Side-chain swaps in a minibinder against a Citrobacter rodentium prophage protein

The surface this binder covers on the Citrobacter rodentium prophage protein has two parts: a pair of helices joined by a loop, and a set of strands rich in hydrophobic side chains. The binder, a helical protein of 93 residues, lays its third helix against both, with its loops and neighboring helices reaching the margins. All structures and binding outcomes here come from computation, not measurement.

Target sequence: MITPKEAEKRTREIVAEYISVCGCENPNHIRQVLIKLISMASHAIVATNGLDQAIYALHATSDHLRKLPPLYELEITEEGHVRIIGVSRH

Starting binder: SELVERVFERSASFLSGQSKVFRRAFRELAEDFFEENKGTDPEELIELLVAVVKAALEIAKAIILISGKEITVGELMRKLRELVERARRRLQQ

Modelled complex:
Amino acid sequence: MITPKEAEKRTREIVAEYISVCGCENPNHIRQVLIKLISMASHAIVATNGLDQAIYALHATSDHLRKLPPLYELEITEEGHVRIIGVSRH
Amino acid sequence: SELVERVFERSASFLSGQSKVFRRAFRELAEDFFEENKGTDPEELIELLVAVVKAALEIAKAIILISGKEITVGELMRKLRELVERARRRLQQ
């Protein structure tokens, strides 16, 4: 059984690769393909743990999203690195 | 070159803070694009490049945020060229 930290790392890699192979051309395409992913993952929870557990998981995720959405900006360095940086909200 | 300057002017809100490495690479791409598409209304080409570079930067941000890994300017430019080519084909339909 992998650890939660290992699971998070693998999930990040899988989701990034999924978006990359979908041929997204704009942020709306990213939203569309991620909605498909959310739907399929939720159905898998229904199949393995029942509807109530899937709804609970979605509700808990929704609650976390409402609390403190992060602010991120893109930074492109003179060395040719493209990264994100966190920006404090006012 | 005047057309390229108009692209940068209309993209200032999301390009003005970017490195000279990226801005130079995008300028070269834009110059080639205008040269290759002289038969098309320049305003349409400007709008296309502004939309595509903005989209490329937003997609890069999403990928980096999700993966937790930075990318290179080369990888960003590869995606940008892909998006420009797809958009160019749509102009010709």

The first variant puts tyrosine in place of Ile64, in the binder's third helix, and predicted affinity falls sharply. The isoleucine rests against Val82, Arg83 and Ile84 on a target strand. With tyrosine, no reliable bound arrangement emerges, so there are no new contacts to read. The long ring may simply not fit where a compact aliphatic group does.

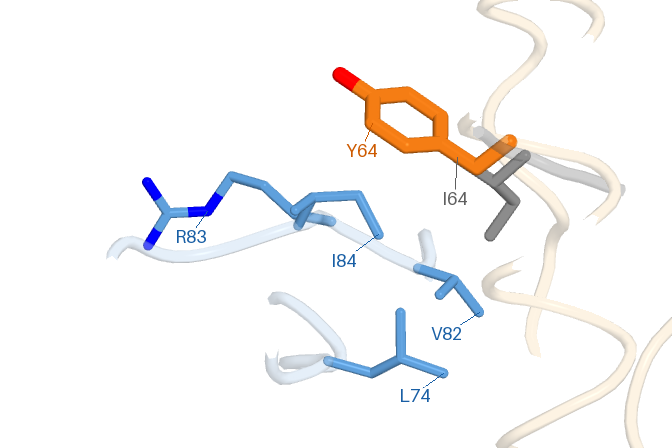
Tyrosine (orange) in place of binder Ile64 (gray), with target Leu74, Val82, Arg83 and Ile84 in blue. Only one of the repeated predictions is pictured each time, with dashes for its possible hydrogen bonds; the discussion ignores those that don't recur across predictions.

With leucine in place of Ile59, in the same helix, the modelled complex is about as favorable as the starting one. Leucine keeps target Glu25 and Ile30 and trades Asn26 for Cys24. Binder Lys61 picks up target Glu73, while binder Lys79 and Arg86 lose hydrogen bonds to the target loop's backbone. Either isomer seems to serve here, and the starting design stays.

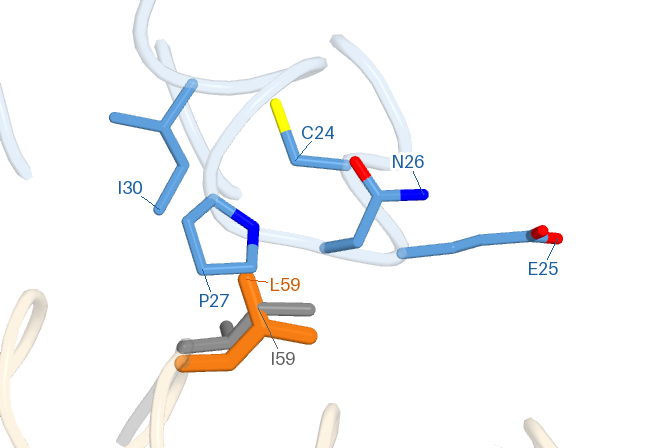
Leucine in place of binder Ile59, near target Cys24, Glu25, Asn26 and Ile30.

The variant with valine in place of Ile66, at the end of the third helix, shows better predicted binding. Like isoleucine, valine touches target Val15 and Ala16 and hydrogen-bonds through its backbone to Arg12. Elsewhere, binder Lys61 gains a hydrogen bond to the backbone of target Tyr72, and binder Ala62 meets target Ile30. Shedding one carbon may let the helix seat more snugly. This becomes the best design so far.

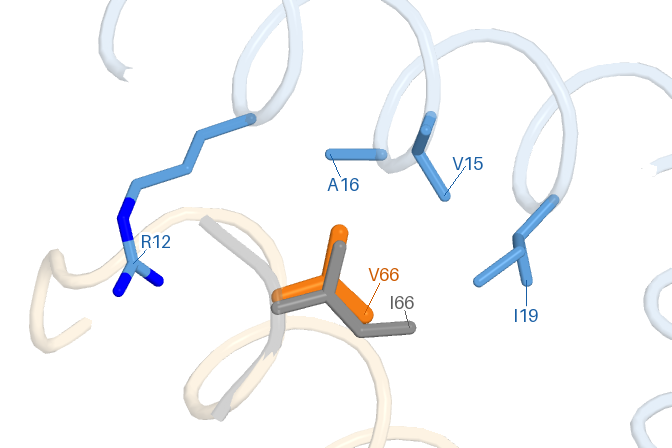
Valine in place of binder Ile66, with target Arg12, Val15, Ala16 and Ile19.

Tyrosine in place of Ala62, together with valine in place of Arg90, is predicted to make a much looser binder. Ala62 sits against target Ile30, and Arg90, in the fourth helix, forms a salt bridge with target Glu25. The variant yields no trustworthy complex. Crowding at the alanine site and loss of the charge pair are both plausible causes, and they cannot be separated.

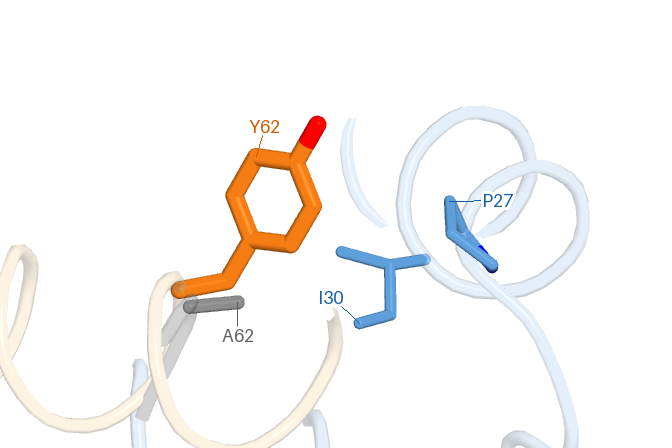
Tyrosine in place of binder Ala62, beside target Pro27 and Ile30.

Next come leucine in place of Lys61 and alanine in place of Lys69, and computed affinity drops. Leucine retains the lysine's packing against target Tyr72, Leu74 and Ile84, but gives up Glu73 and cannot make the hydrogen bond to the Tyr72 backbone. Binder position 69, in a loop, has no lasting target contact just before or after the swap. That points toward the lost amine at 61, though neither swap is tested alone.

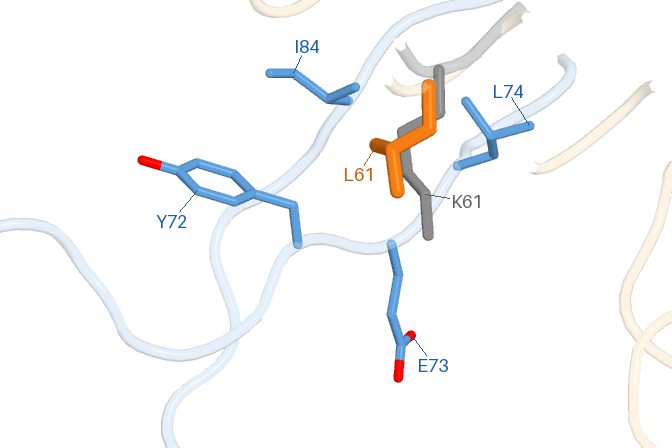
Leucine in place of binder Lys61, with target Tyr72, Glu73, Leu74 and Ile84.

With leucine in place of Val73, in the fourth helix, the model binds about as favorably as the best design so far. Both residues touch target Gly80 and pair with it backbone to backbone, a bond that needs no particular side chain. Binder Ser19 lets go of target Thr77 and Glu78, while the backbone of binder Val21 gains a hydrogen bond to Glu78. Valine stays.

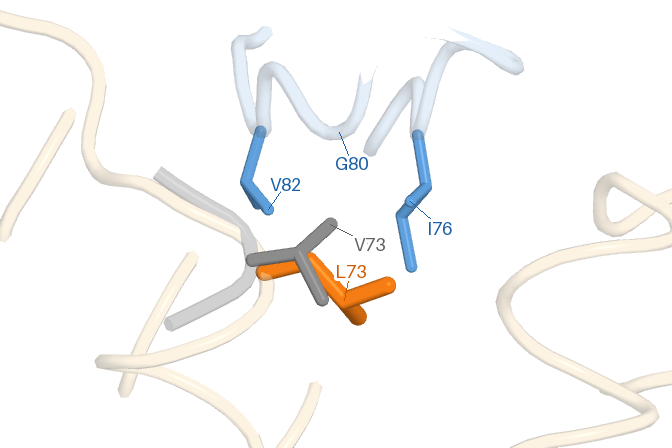
Leucine in place of binder Val73, near target Ile76, Gly80 and Val82.

The variant with glycine in place of Ala55, in the third helix, shows improved computed binding. Alanine only grazes target Glu25 and Asn26, and glycine only grazes Glu25, so the contacts do not explain the gain. Glycine usually costs helix stability, but removing the methyl group might ease the approach to the target loop. The swap joins Val66 in the best design so far.

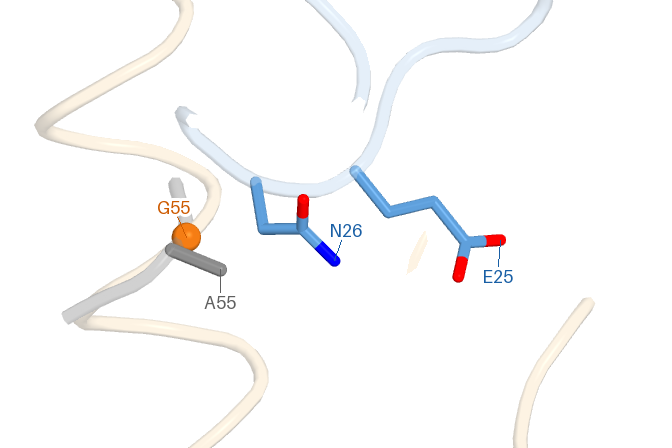
Glycine in place of binder Ala55, beside target Glu25 and Asn26.

Alanine in place of Glu58, a turn further along, is expected to leave the binder neither tighter nor looser. Alanine still reaches target Pro27, although binder Ile59 loses touch with target Asn26. Presumably the part of the side chain nearest the backbone is enough for this contact, and the carboxylate adds little. Glutamate is kept.

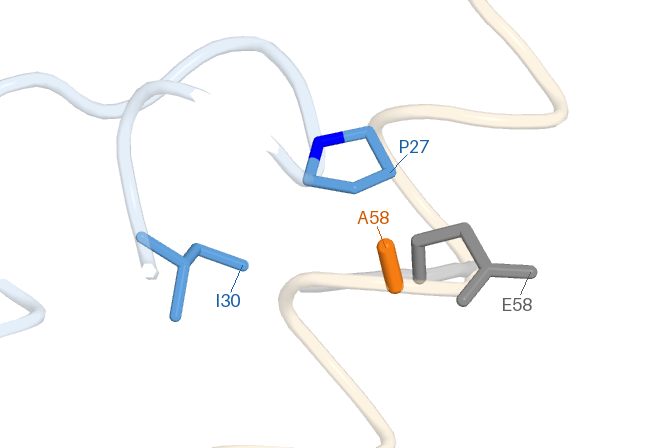
Alanine in place of binder Glu58, with target Pro27 and Ile30.

After phenylalanine goes in place of Gln18 and leucine in place of Phe34, predicted affinity is reduced. Gln18, in the loop before the second helix, lies against target Ile76, whereas the ring merely brushes Ile76 and Glu78. Binder Lys79 regains its hydrogen bond to the backbone of target Cys24. Position 34, in the second helix, has no persistent target contact either way, but could matter to the binder's fold. The loss cannot be pinned on either swap.

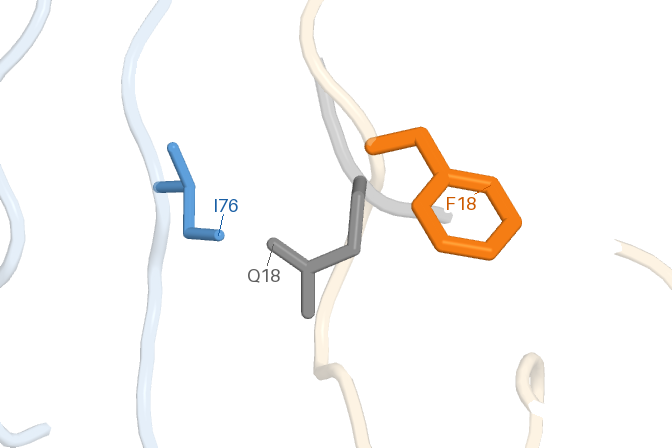
Phenylalanine in place of binder Gln18, next to target Ile76.

With methionine in place of Ile71, in the loop after the third helix, the modelled complex is about as favorable as before. Both side chains lie against target Val82, and the backbone pairing with that residue survives, while binder Lys61 stops packing against target Tyr72. Main-chain bonding plus a medium-sized hydrophobic group appears sufficient. Isoleucine remains.

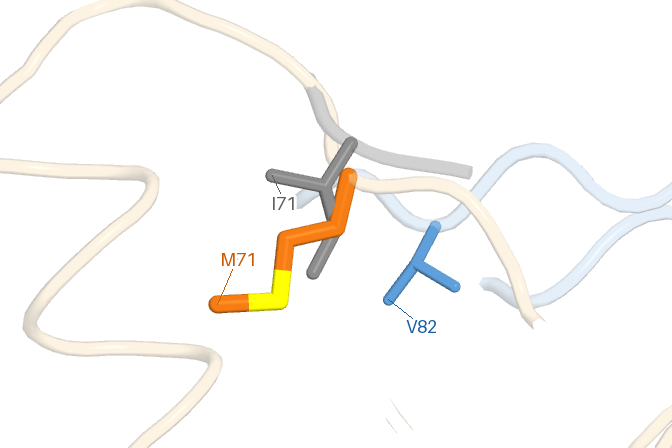
Methionine in place of binder Ile71, against target Val82.

The variant with phenylalanine in place of Val66 shows far poorer predicted binding. The ring still touches target Arg12, Val15 and Ala16, but the backbone hydrogen bond to Arg12 disappears. Binder Ala62 also parts from target Ile30, Leu65 from target Ile84, and Arg86 from the backbone of target Gly23. Valine, isoleucine and phenylalanine fare progressively worse here as size grows, suggesting that bulk pushes the binder out of its seat.

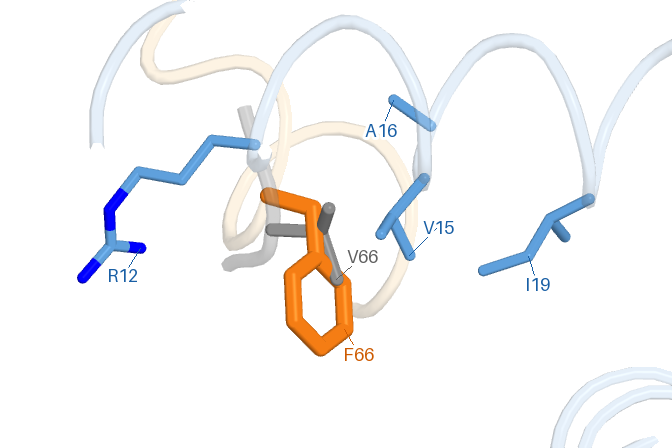
Phenylalanine in place of binder Val66, with target Arg12, Val15, Ala16 and Ile19.

Tyrosine in place of Glu58, combined with glutamine in place of Glu70, is predicted to loosen binding. Tyrosine still meets target Pro27. Glutamine, in the loop after the third helix, keeps the hydrogen bond to target His81 and the packing on His81 and Arg83, but, being neutral, forfeits the salt bridge to Arg83. Binder Ile59 loses target Asn26, and binder Lys61 loses target Glu73 and Ile84. Either the missing charge or the added bulk could be responsible.

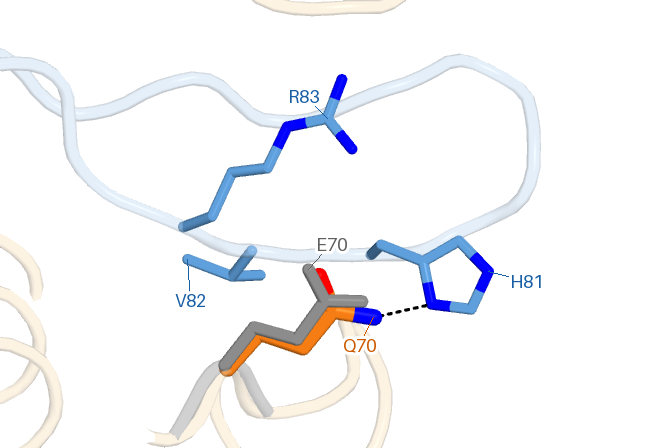
Glutamine in place of binder Glu70, with target His81, Val82 and Arg83.

With methionine in place of Leu65, late in the third helix, computed affinity is essentially unchanged. Methionine preserves the packing against target Tyr72 and Ile84 and the backbone hydrogen bond to Arg12, though binder Lys61 no longer packs against Tyr72. A flexible hydrophobic chain of similar size apparently does the same job, and leucine stays.

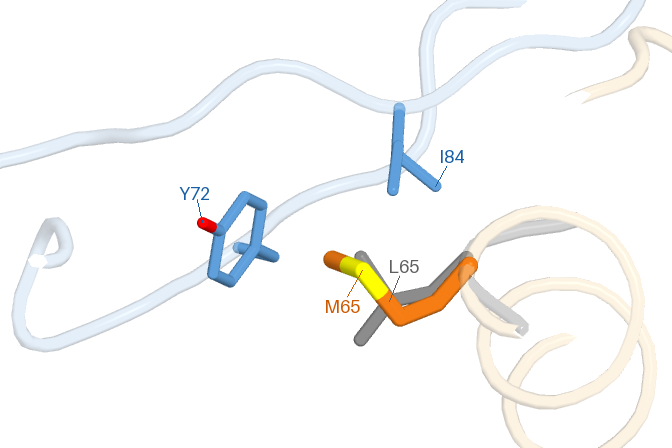
Methionine in place of binder Leu65, beside target Tyr72 and Ile84.

In the model, leucine in place of Glu58 binds less favorably than the best design so far. Contact with target Pro27 persists, and binder Gln18 gains a hydrogen bond to the backbone of target Ile76. Along the third helix, however, Ile59, Lys61 and Leu65 lose target Asn26, Glu73 and Ile84, respectively. Since alanine is tolerated, lost charge is an unlikely cause; a bulky hydrophobic group may instead shift the helix, which would also fit the tyrosine variant.

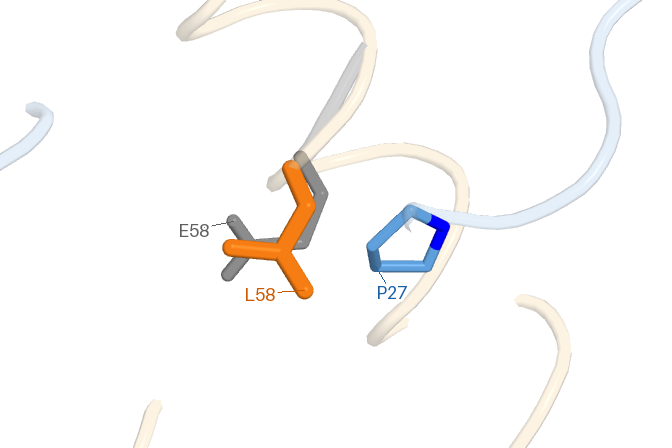
Leucine in place of binder Glu58, against target Pro27.

The variant with glutamine in place of Ala87, in the fourth helix, shows about the same predicted binding. Alanine has no regular contact with the target, and glutamine just skims target Glu25. Binder Gln18 and Ser19 add hydrogen bonds to the target backbone around Leu74 and Ile76, while binder Leu57 and Lys61 lose target Leu74 and Glu73. The position seems peripheral, and alanine is retained.

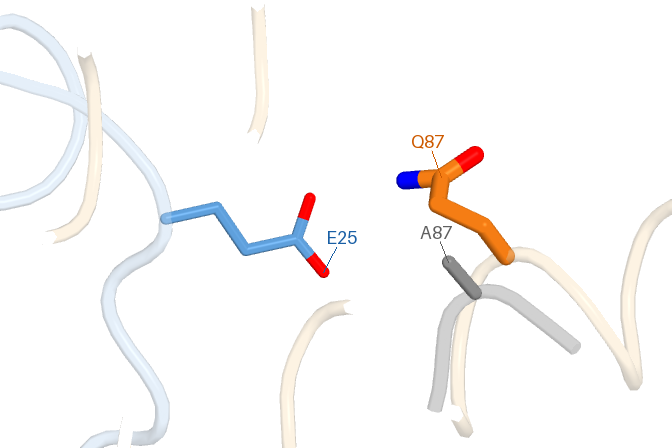
Glutamine in place of binder Ala87, near target Glu25.

Phenylalanine in place of Gln18, together with proline in place of Ser19, is predicted to make a tighter binder. The phenylalanine now rests on target Ile76. Proline gives up serine's hydrogen bond to the backbone of target Thr77, but keeps the packing on Thr77 and Glu78 and adds Ile76. Binder Lys20 and Val21 release target Glu78. Proline may stiffen the loop and position the ring, which only brushed Ile76 in the earlier pairing, but neither swap is tested alone. Both are carried forward.

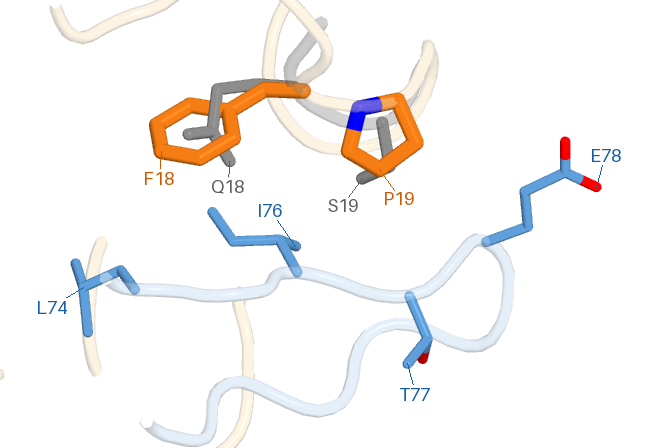
Phenylalanine and proline in place of binder Gln18 and Ser19, with target Leu74, Ile76, Thr77 and Glu78.

That variant is the best overall. It carries Phe18, Pro19, Gly55 and Val66, has a confidently modelled interface, and is predicted to bind far better than the starting design.

Final binder: SELVERVFERSASFLSGFPKVFRRAFRELAEDFFEENKGTDPEELIELLVAVVKGALEIAKAIILVSGKEITVGELMRKLRELVERARRRLQQ

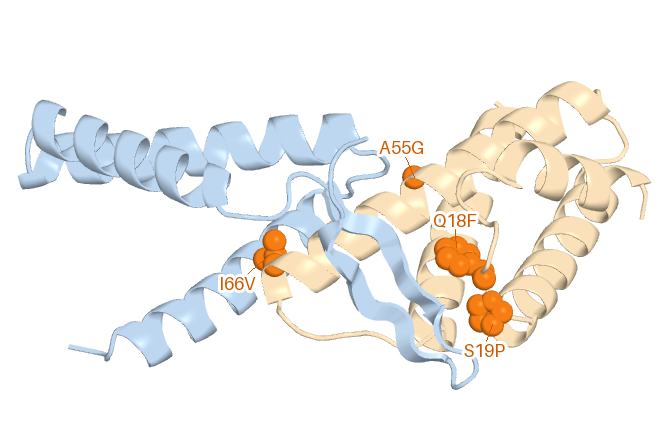
The whole final complex, with the target in pale blue, the binder in pale orange and the side chains that differ from the start as orange spheres.

For this target, the predictions favor a closely fitting third helix with modest side chains. That means valine at binder position 66 against target Arg12, Val15 and Ala16, isoleucine at 64 against Val82 and Ile84, and glycine at 55 beside Glu25. Medium hydrophobic residues serve at binder positions 59, 65, 71 and 73, the last two also pairing their backbones with target Val82 and Gly80. At the margin, binder Phe18 and Pro19 are favored as a pair over target Ile76.

The predictions also support keeping binder Ala62 against target Ile30, Lys61 reaching the backbone of target Tyr72, and the salt bridges from binder Glu70 to target Arg83 and binder Arg90 to target Glu25, although each of these is changed only alongside another swap. What they most clearly disfavor is added bulk along the third helix: tyrosine at 64, phenylalanine at 66, leucine at 58, and possibly tyrosine at 58 or 62.